The target is a GXWXG domain-containing protein from Aspergillus.

Target sequence: MPFIRTYFMNQRILCYISQVLSKKSVRVCELVKESCQGKSCPPCLPQYNPNALEELTIYDRPEAQFIQLTKATDLVPESTVENVYNQLKPVPPSFLIGKWNGGDIDTGHIGHKLLKEMKWAGKDFRSVDDGDPIMVHDAEGNRVWKEDWGHCSLREVVYRGVTSTAMIYDQKPIFDHFRYVSDDMVAGAMDTPKLFGAKGTYYFYLTRRSSSSL

Starting minibinder sequence: GYTKKELKLLEALLEAFFFFPNSNPKELLKTVKSTNPEVYSQFSEDELIKIAKQFMKMVSKGENPEFTVEVE

Modelled complex:
């Protein structure tokens, strides 16, 4: 398939990543010089899946929009998830205490494949100073702590201008930033500027396990 | 040193090792085959094993695997 509408961004700043332009067909509109500076230059806009955006507009609240994104069966553009995530409300550290099942939104980030290979099951937080960031299913289906990822703590952190709870790994240079979705669900953004930063942001979610004691 | 395709394999090995730090070279290659089949398929089995062992040697010596070069 020819590269019909992609490759260069005028300022190299903006990759118009549309849902249609996921890893398999990222197309960057070739900008016509200065004459396309936001005027009568519609061909310079990146292509994206208009149905994905249209489907989200029928949900008024960002929490409902986020839940809809978790149900997608195709790749979701990272920018779409970012826009919804940025509108979600903060949560305090006490909100995170408990046991959680894990899931993600596949934007093509390598974390999706790696956590699937790991059989990631979720996170367990016993207190704000003590938690297990990576619970996995072993070969027998048991939910067990992945010891080589260590423990974690919870702290309030400013991220993208919002103060919310982050999970800080004891052994990895990663911050997981949480936002409110429902009383039983949080959205997460994996912040890894030193490792996977050039690959974008990995978005995930946690859902409370059925028992409050779990 | 390394060709562009070899750097992509080293990057994939680094990502796999970050997630599975107790892996041996064959286990890392199994992970890379699962997560990055397009990179994995560019090499013969002998090349894969050679590069994975070189990677593990660098990591066990405490060398910084963050030296990956993005040529693009």
């Amino acid at each position: 398939m020819p590269f019909i509408r992609t490759y260069f961004m005028n300022q190299r700043i903006l990759c118009y990543i549309s849902q249609v332009l996921s890893k398999k067909s990222v197309r960057v509109c070739e900008l016509v010089k200065e004459s396309c500076q936001g005027k009568s230059c519609p061909p310079c806009l990146p292509q994206y899946n208009p149905n994905a955006l249209e489907e989200l507009t029928i949900y008024d609240r960002p929490e409902a929009q986020f839940i809809q994104l978790t149900k997608a069966t195709d790749l979701v553009p990272e920018s779409t998830v970012e826009n919804v995530y940025n509108q979600l409300k903060p949560v305090p550290p006490s909100f995170l205490i408990g046991k959680w099942n894990g899931g993600d939104i596949d934007t093509g980030h390598i974390g999706h494949k790696l956590l699937k290979e790991m059989k990631w099951a979720g996170k367990d937080f016993r207190s704000v100073d003590d938690g297990d960031p990576i619970m996995v299913h072993d070969a027998e289906g048991n939910r067990v702590w992945k010891e080589d990822w260590g423990h974690c703590s919870l702290r309030e952190v400013v991220y993208r201008g919002v103060t919310s709870t982050a999970m800080i790994y004891d052994q990895k240079p990663i911050f997981d930033h949480f936002r409110y979705v429902s009383d039983d669900m949080v959205a997460g953004a994996m912040d890894t500027p030193k490792l996977f930063g050039a690959k974008g942001t990995y978005y995930f979610y946690l859902t409370r396990r059925s028992s409050s004691s779990l | 040193g390394y060709t562009k395709k070899e750097l992509k394999l080293l990057e994939a090995l680094l990502e796999a090792f970050f997630f599975f730090p107790n892996s041996n070279p064959k286990e890392l290659l199994k992970t890379v085959k699962s997560t990055n089949p397009e990179v994995y398929s560019q090499f013969s089995e002998d090349e894969l094993i050679k590069i994975a062992k070189q990677f593990m040697k660098m990591v066990s010596k405490g060398e910084n695997p963050e030296f990956t070069v993005e040529v693009e």

All structures and binding outcomes here are computational estimates, and none has been measured.

## Design 1: N36R

The binder's Asn36 sits in a loop and only grazes the target's Ile110. Replacing it with arginine gives a predicted gain, and this design becomes the parent.

Arg36 rests against target Ile110, probably because its longer side chain offers more nonpolar surface. The gain comes despite the nearby positive charge of target Lys199. The pose also shifts, and binder Thr35 loses its backbone hydrogen bond to target Lys113.

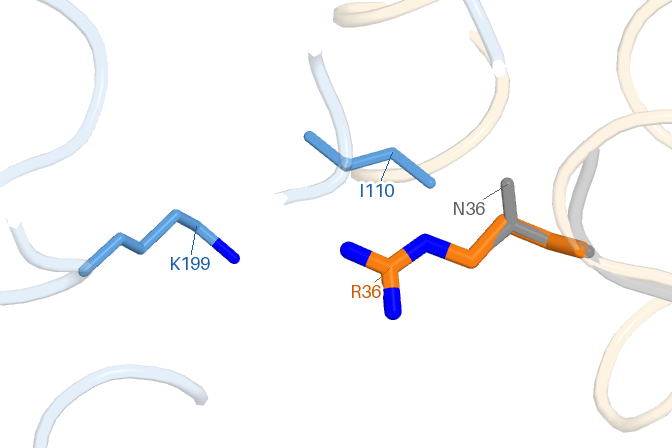
N36R near target Ile110 and Lys199, with the old binder laid onto the new pose; the old side chain is gray, the new one orange and the target's residues blue. Throughout, dashed lines are the polar contacts of just the one model drawn; only those that persist from model to model count as bonds in the text.

## Design 2: L10E and F19Y

Both edits lie in the binder's first helix. Leu10 touches target Ile17, while Phe19 nestles among target Leu114, Leu115, Met118, Trp149 and Phe196 and makes a backbone hydrogen bond to Trp149. The result is a large predicted loss, so the parent stays.

The binder can no longer be placed reliably. Each edit brings a polar group, a carboxylate or a hydroxyl, to a hydrophobic surface, where shedding water is likely to be costly. Either or both could be responsible.

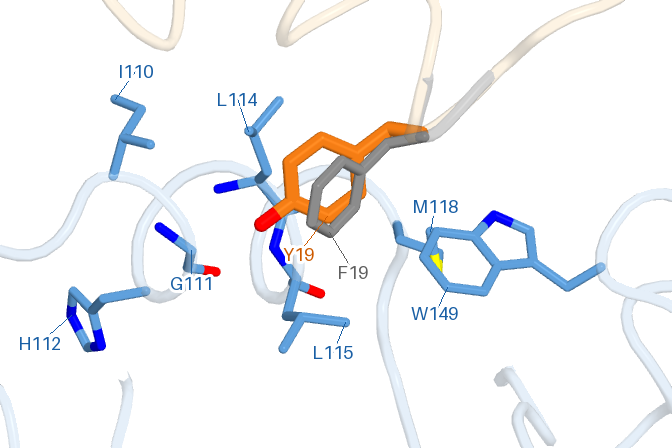
F19Y laid onto the parent's pose, with target Ile110, Gly111, His112, Leu114, Leu115, Met118 and Trp149.

## Design 3: K53N

Lys53, in the binder's fourth helix, has no lasting contact with the target. With asparagine there, the design ranks about the same, and the edit is not kept. The pose moves, but Asn53 finds no partner either, which probably explains why removing this charge matters little.

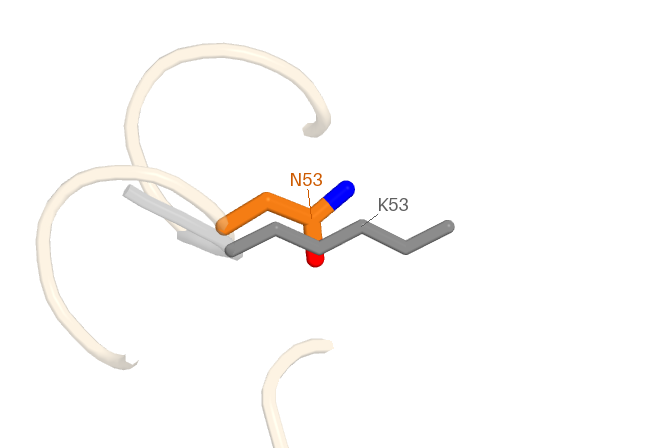
K53N, with no target residue close enough to be drawn.

## Design 4: K8R and N22Q

The binder's Lys8, in the first helix, makes no consistent contact, whereas its loop residue Asn22 hydrogen-bonds to target Asp148. The edited design is predicted to bind far worse and is dropped.

Neither new residue engages the target. The pose shifts, and binder Pro21 also comes away from target Asp148. Glutamine carries the same amide as asparagine, but one carbon farther out, which may spoil the loop's fit. A contribution from K8R cannot be excluded.

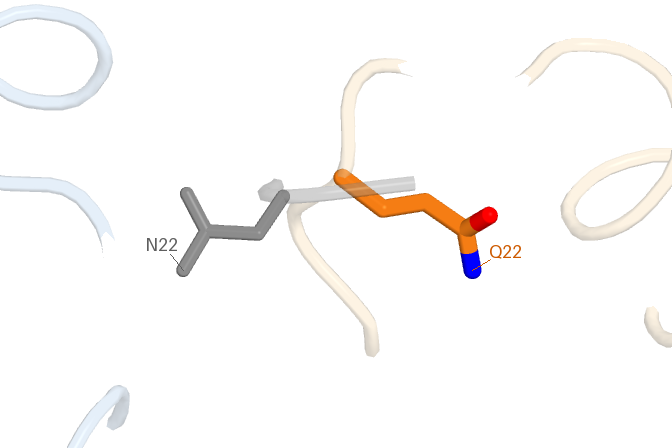
N22Q, with the old binder laid onto the new pose and no target residue near enough to show.

## Design 5: L14S and E15Q

In the first helix, binder Leu14 lies against the target's own Leu14 and Ile17. Binder Glu15 contacts target Ile110 and Phe196 and forms a salt bridge with target Lys199. This design ranks better and becomes the parent, now carrying N36R, L14S and E15Q.

In a shifted pose, Ser14 still touches target Leu14 and adds backbone and side-chain hydrogen bonding to target Asn10. Gln15 keeps the nonpolar contacts but gives up the salt bridge. A smaller residue at 14 may let the helix settle differently, and a neutral one at 15 may suit its hydrophobic neighbors. The two effects cannot be separated.

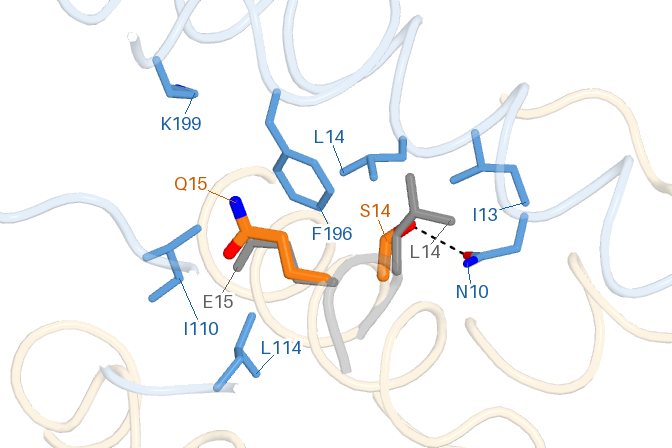
E15Q and L14S with target Asn10, Ile13, Leu14, Ile110, Leu114, Phe196 and Lys199.

## Design 6: N22K and S41A

In the new parent, Asn22 only brushes target Phe3 and Asp148, and Ser41, in the binder's third helix, has no regular partner. The pair of edits brings a predicted loss and is not carried forward.

Neither Lys22 nor Ala41 holds a contact, so a nearby aspartate does not guarantee lysine a salt bridge. Elsewhere, binder Lys8 leaves target Leu21, and binder Ser14 stops hydrogen-bonding to target Asn10. The contacts do not reveal which edit causes the loss.

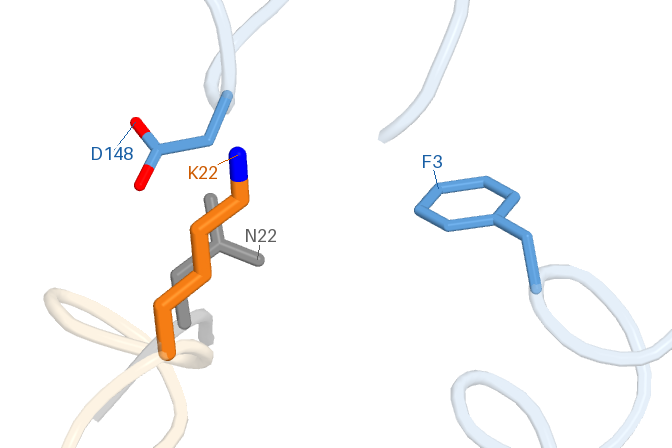
N22K with target Phe3 and Asp148.

## Design 7: F18Q and F20L

Phe18, in the binder's first helix, contacts target Gln11, Trp149, Lys172, Ile174, Leu195 and Phe196, with a backbone hydrogen bond to Lys172. Phe20, in the following loop, lies against target Glu117, Met118 and Lys146. With both replaced, the design ranks far worse, and the parent stands.

No dependable pose emerges. Glutamine puts a polar amide into a largely hydrophobic site, and leucine offers less surface than the ring it replaces. Lost aromatic packing is a likely cause, though each edit's share is unknown.

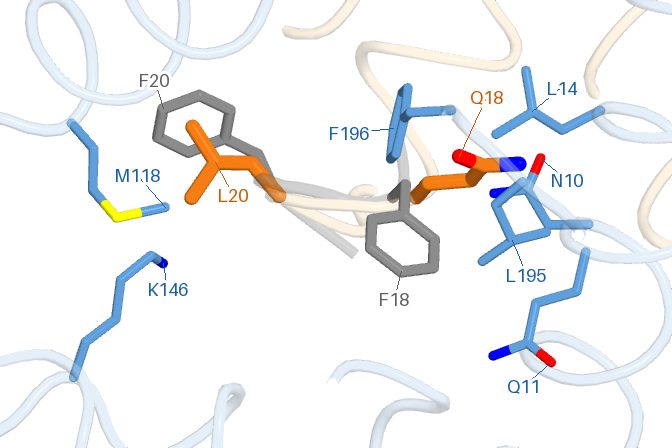
F18Q and F20L laid onto the parent's pose, with target Asn10, Gln11, Leu14, Met118, Lys146, Leu195 and Phe196.

## Design 8: E70D

Glu70 lies in a loop near the binder's C-terminus, without a stable target contact. Shortening it to aspartate leaves predicted binding essentially unchanged, and the parent is retained.

Asp70 is likewise unengaged. Binder Leu7 loses touch with target Leu21, and binder Phe18 with target Gln11, which suggests that these particular contacts contribute little.

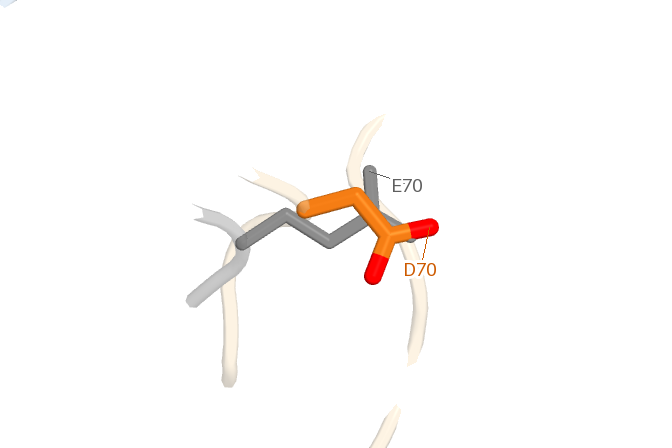
E70D, with no target residue within drawing distance.

## Design 9: F18M

This edit changes only the binder's Phe18, whose site includes target Trp149, Ile174, Leu195 and Phe196. The design is predicted to bind worse and is set aside.

Met18 keeps the backbone hydrogen bond to target Lys172 and still meets Ile174, Leu195 and Phe196, but no longer packs against Gln11, Trp149 or Lys172. As the pose shifts, binder Leu7 parts from target Leu21, and binder Ser14 from target Asn10. Hydrophobicity alone seems insufficient: a flexible chain probably fills this site less well than a flat ring.

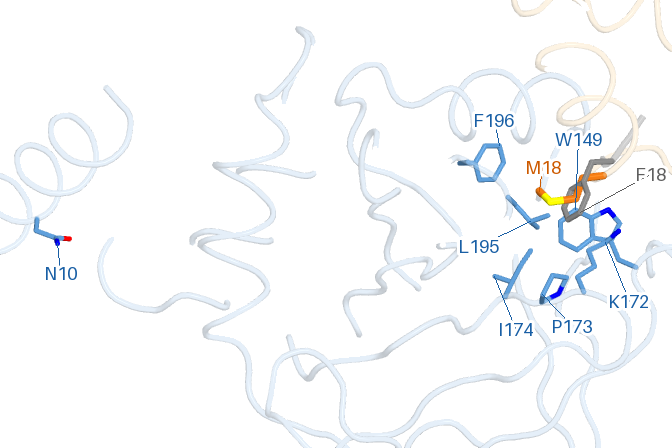
F18M with target Asn10, Trp149, Lys172, Pro173, Ile174, Leu195 and Phe196.

## Design 10: P65Y

The binder's loop residue Pro65 rests on target Ile13. Tyrosine in its place produces neither a predicted gain nor a loss, and is not adopted. Despite its size, Tyr65 makes no persistent contact, so the packing against target Ile13 appears dispensable.

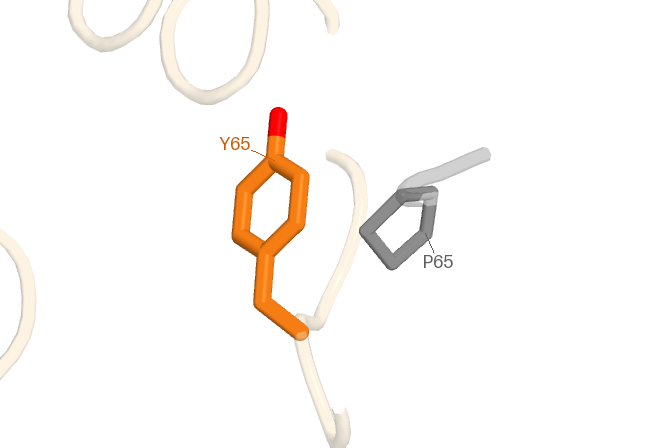
P65Y, with the old binder laid onto the new pose and no target residue close enough to appear.

## Design 11: F19H

Histidine replaces the binder's Phe19, which sits among target Leu114, Leu115, Met118, Trp149 and Phe196. A large predicted loss follows, and the parent keeps its phenylalanine.

The binder's position becomes too uncertain to assign contacts. Histidine is aromatic but smaller and much more polar, and its nitrogens would probably lack good partners in this pocket. Unlike design 2, this single edit ties the loss to position 19.

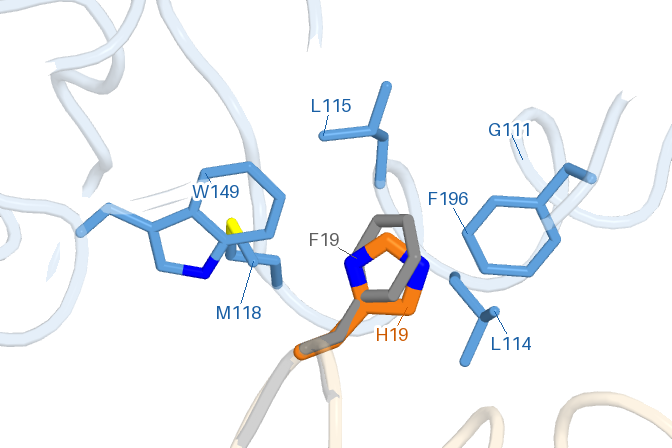
F19H laid onto the parent's pose, with target Gly111, Leu114, Leu115, Met118, Trp149 and Phe196.

## Design 12: N22K and T31I

Both binder residues make only glancing contacts: Asn22 with target Phe3 and Asp148, and Thr31, in the second helix, with target Leu114 and Glu117. The design ranks about level with the parent, which stays.

Lys22 now lies against target Asp148 and Ile31 against target Glu117, while binder Ser14 loses its side-chain hydrogen bond to target Asn10. N22K also appears in design 6, where it misses the aspartate, so its effect may depend on the accompanying edit.

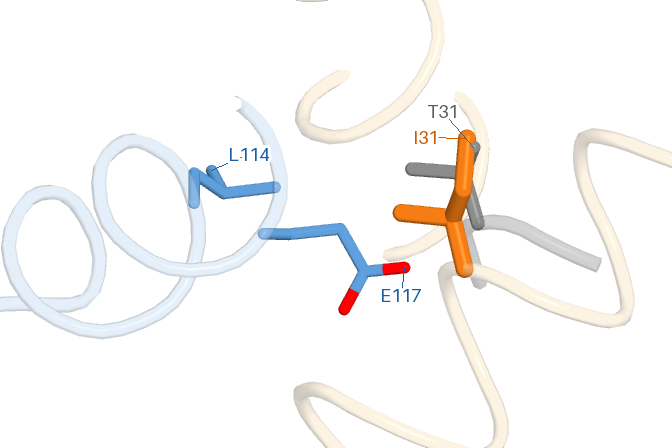
T31I with target Leu114 and Glu117.

## Design 13: S14A and F17L

In the binder's first helix, Ser14 hydrogen-bonds to target Asn10 and touches target Leu14, and Phe17 covers target Thr6 and Asn10. Predicted binding hardly changes, and neither edit is kept.

Ala14 retains only the contact with target Leu14, and Leu17 only that with target Asn10. The serine's hydrogen bonds vanish at no evident cost, so they are probably not the main source of the predicted gain in design 5.

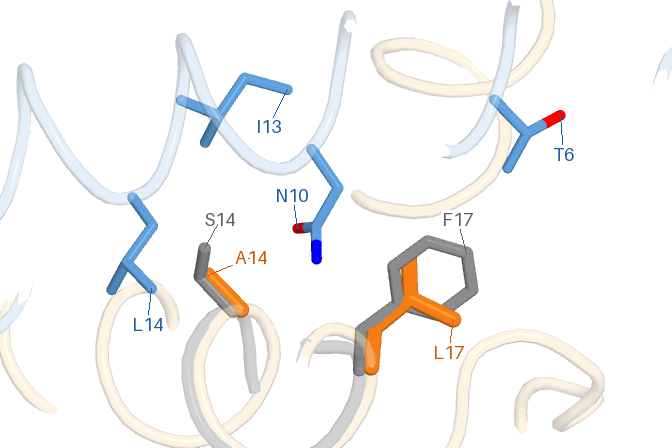
S14A and F17L with target Thr6, Asn10, Ile13 and Leu14.

## Design 14: V59Y

Val59, in the binder's fourth helix, meets target Thr6 and Asn10. The tyrosine version ranks much like the parent and does not replace it.

Tyr59 touches only target Asn10, which loses its hydrogen bonds to binder Ser14 and its contact with binder Phe17. This part of the target seems to accept several arrangements about equally.

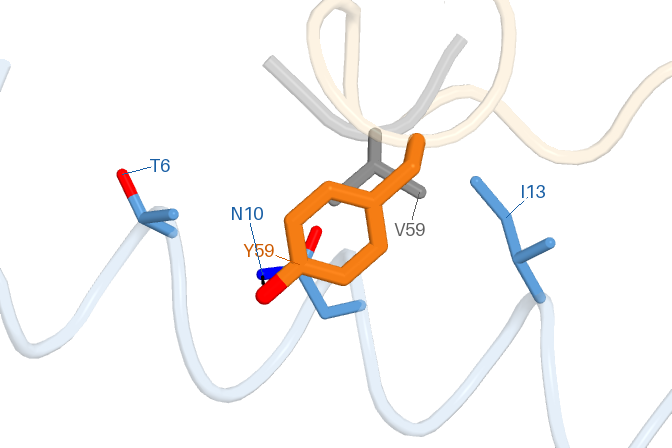
V59Y with target Thr6, Asn10 and Ile13.

## Design 15: F19L

Here leucine takes the place of binder Phe19 in the pocket formed by target Leu114, Leu115, Met118, Trp149 and Phe196. The design is predicted to bind far worse and is discarded.

There is no trustworthy pose to inspect. Since leucine is nonpolar, added polarity cannot explain every loss at this position. Taken with the histidine and tyrosine designs, the result suggests that the pocket needs phenylalanine's size and shape as well as its hydrophobicity.

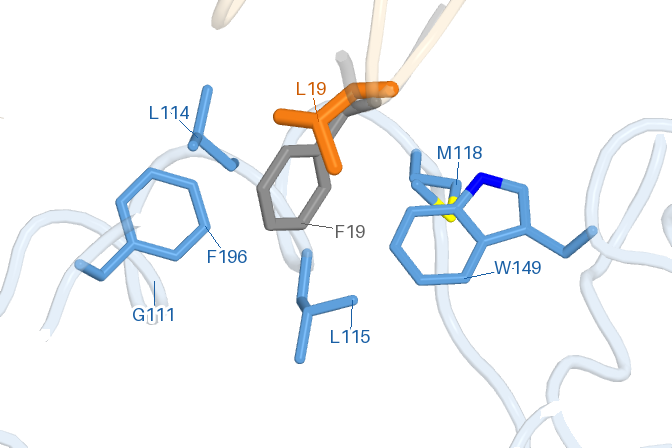
F19L laid onto the parent's pose, with target Gly111, Leu114, Leu115, Met118, Trp149 and Phe196.

## Design 16: L10I and E72V

The binder's Leu10, in the first helix, just reaches target Ile17, and its terminal Glu72 has no settled contact. The edits make no appreciable difference to the ranking, so the parent remains.

Ile10 skims target Phe196, and Val72 stays free. In the shifted pose, binder Glu11 gains contact with target Phe196 and Gly197, and binder Ser14 with Phe196. Meanwhile binder Leu7 and Lys8 leave target Leu21, and Glu11 leaves target Ile17. The helix appears to trade one patch for another of similar value.

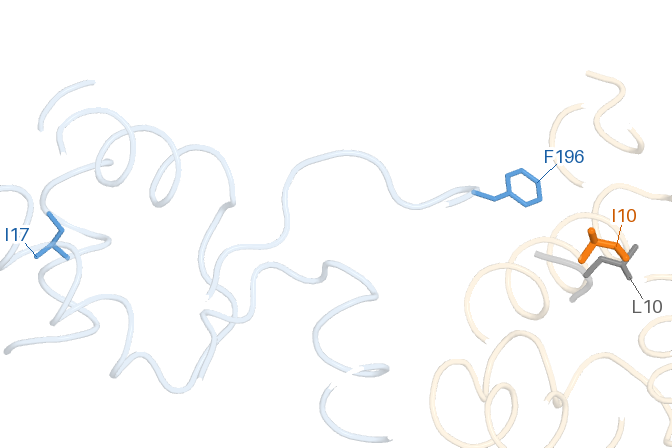
L10I with target Ile17 and Phe196.

## Design 17: E11Q

Glu11, in the binder's first helix, lies along target Ile17 and Leu21 and forms a salt bridge with target Lys199. Swapping it for glutamine gives a predicted loss, so glutamate stays.

Gln11 holds none of these contacts. The pose shifts: binder Leu7 and Lys8 leave target Leu21, binder Ser14 loses its backbone hydrogen bond to target Asn10, and binder Glu66 reaches target Leu195. Because glutamine is nearly the same size as glutamate, the charge is probably what helps position the helix.

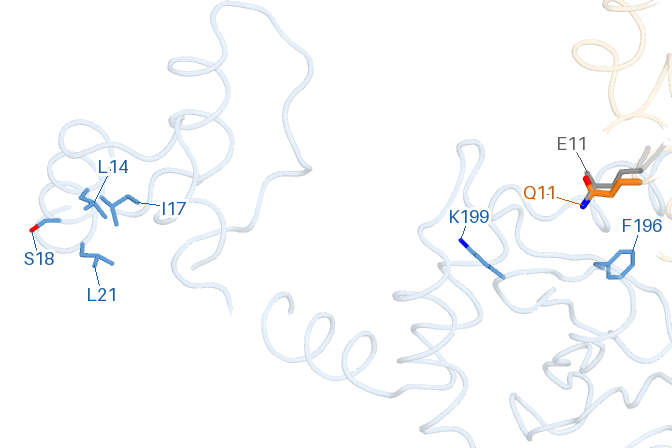
E11Q with target Leu14, Ile17, Ser18, Leu21, Phe196 and Lys199.

## Design 18: S34R and E72D

Ser34, in the binder's second helix, hydrogen-bonds to target Glu117, while binder Glu72 has no fixed partner. This design is predicted to bind about as well as the parent, and neither edit is carried forward.

Arg34 packs against target Glu117 and forms a salt bridge with it, and Asp72 remains unengaged. Binder Lys8 and Glu11 lose contact with target Leu21 and Ile17, respectively, and binder Ser14 loses its backbone hydrogen bond to target Asn10. These changes may offset the new bridge, or the bridge may be worth little more than the hydrogen bond it replaces.

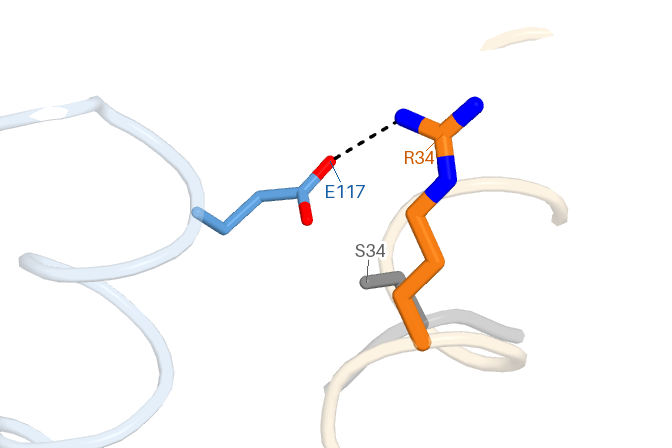
S34R with target Glu117.

## What the predictions favor

The best design overall is design 5, which carries N36R, L14S and E15Q. It is predicted to bind far better than the starting minibinder, and its interface is modelled with confidence.

Final sequence: GYTKKELKLLEALSQAFFFFPNSNPKELLKTVKSTRPEVYSQFSEDELIKIAKQFMKMVSKGENPEFTVEVE

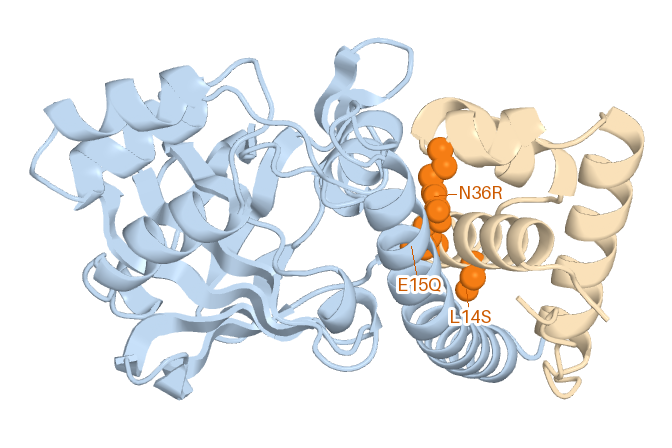
The whole final complex, with the target pale blue, the binder pale orange and the side chains changed by L14S, E15Q and N36R as orange spheres.

Above all, the predictions favor phenylalanine at binder positions 18 and 19. Phe19 fills the pocket of target Leu114, Leu115, Met118, Trp149 and Phe196, where histidine and leucine each bring a large predicted loss. Phe18 occupies the adjoining site by target Ile174 and Leu195, and ranks better than methionine. Binder Phe20 extends this surface, though it is never edited alone.

Around that core, they favor a negative charge at binder position 11, facing target Lys199, and a long side chain such as arginine at 36, against target Ile110. A small residue at binder position 14 and a neutral glutamine at 15 are favored as a pair. Asparagine is the cautious choice at 22, where the loop meets target Asp148.

The edits to avoid are those that shrink the central phenylalanines, make them polar or neutralize binder Glu11. Those tried away from the interface, or facing target Thr6 and Ile13, bring no predicted gain. Salt bridges need judging by position: predicted binding suffers without the one at binder position 11, improves in a design lacking the one at 15, and stays level in a design that adds one at 34.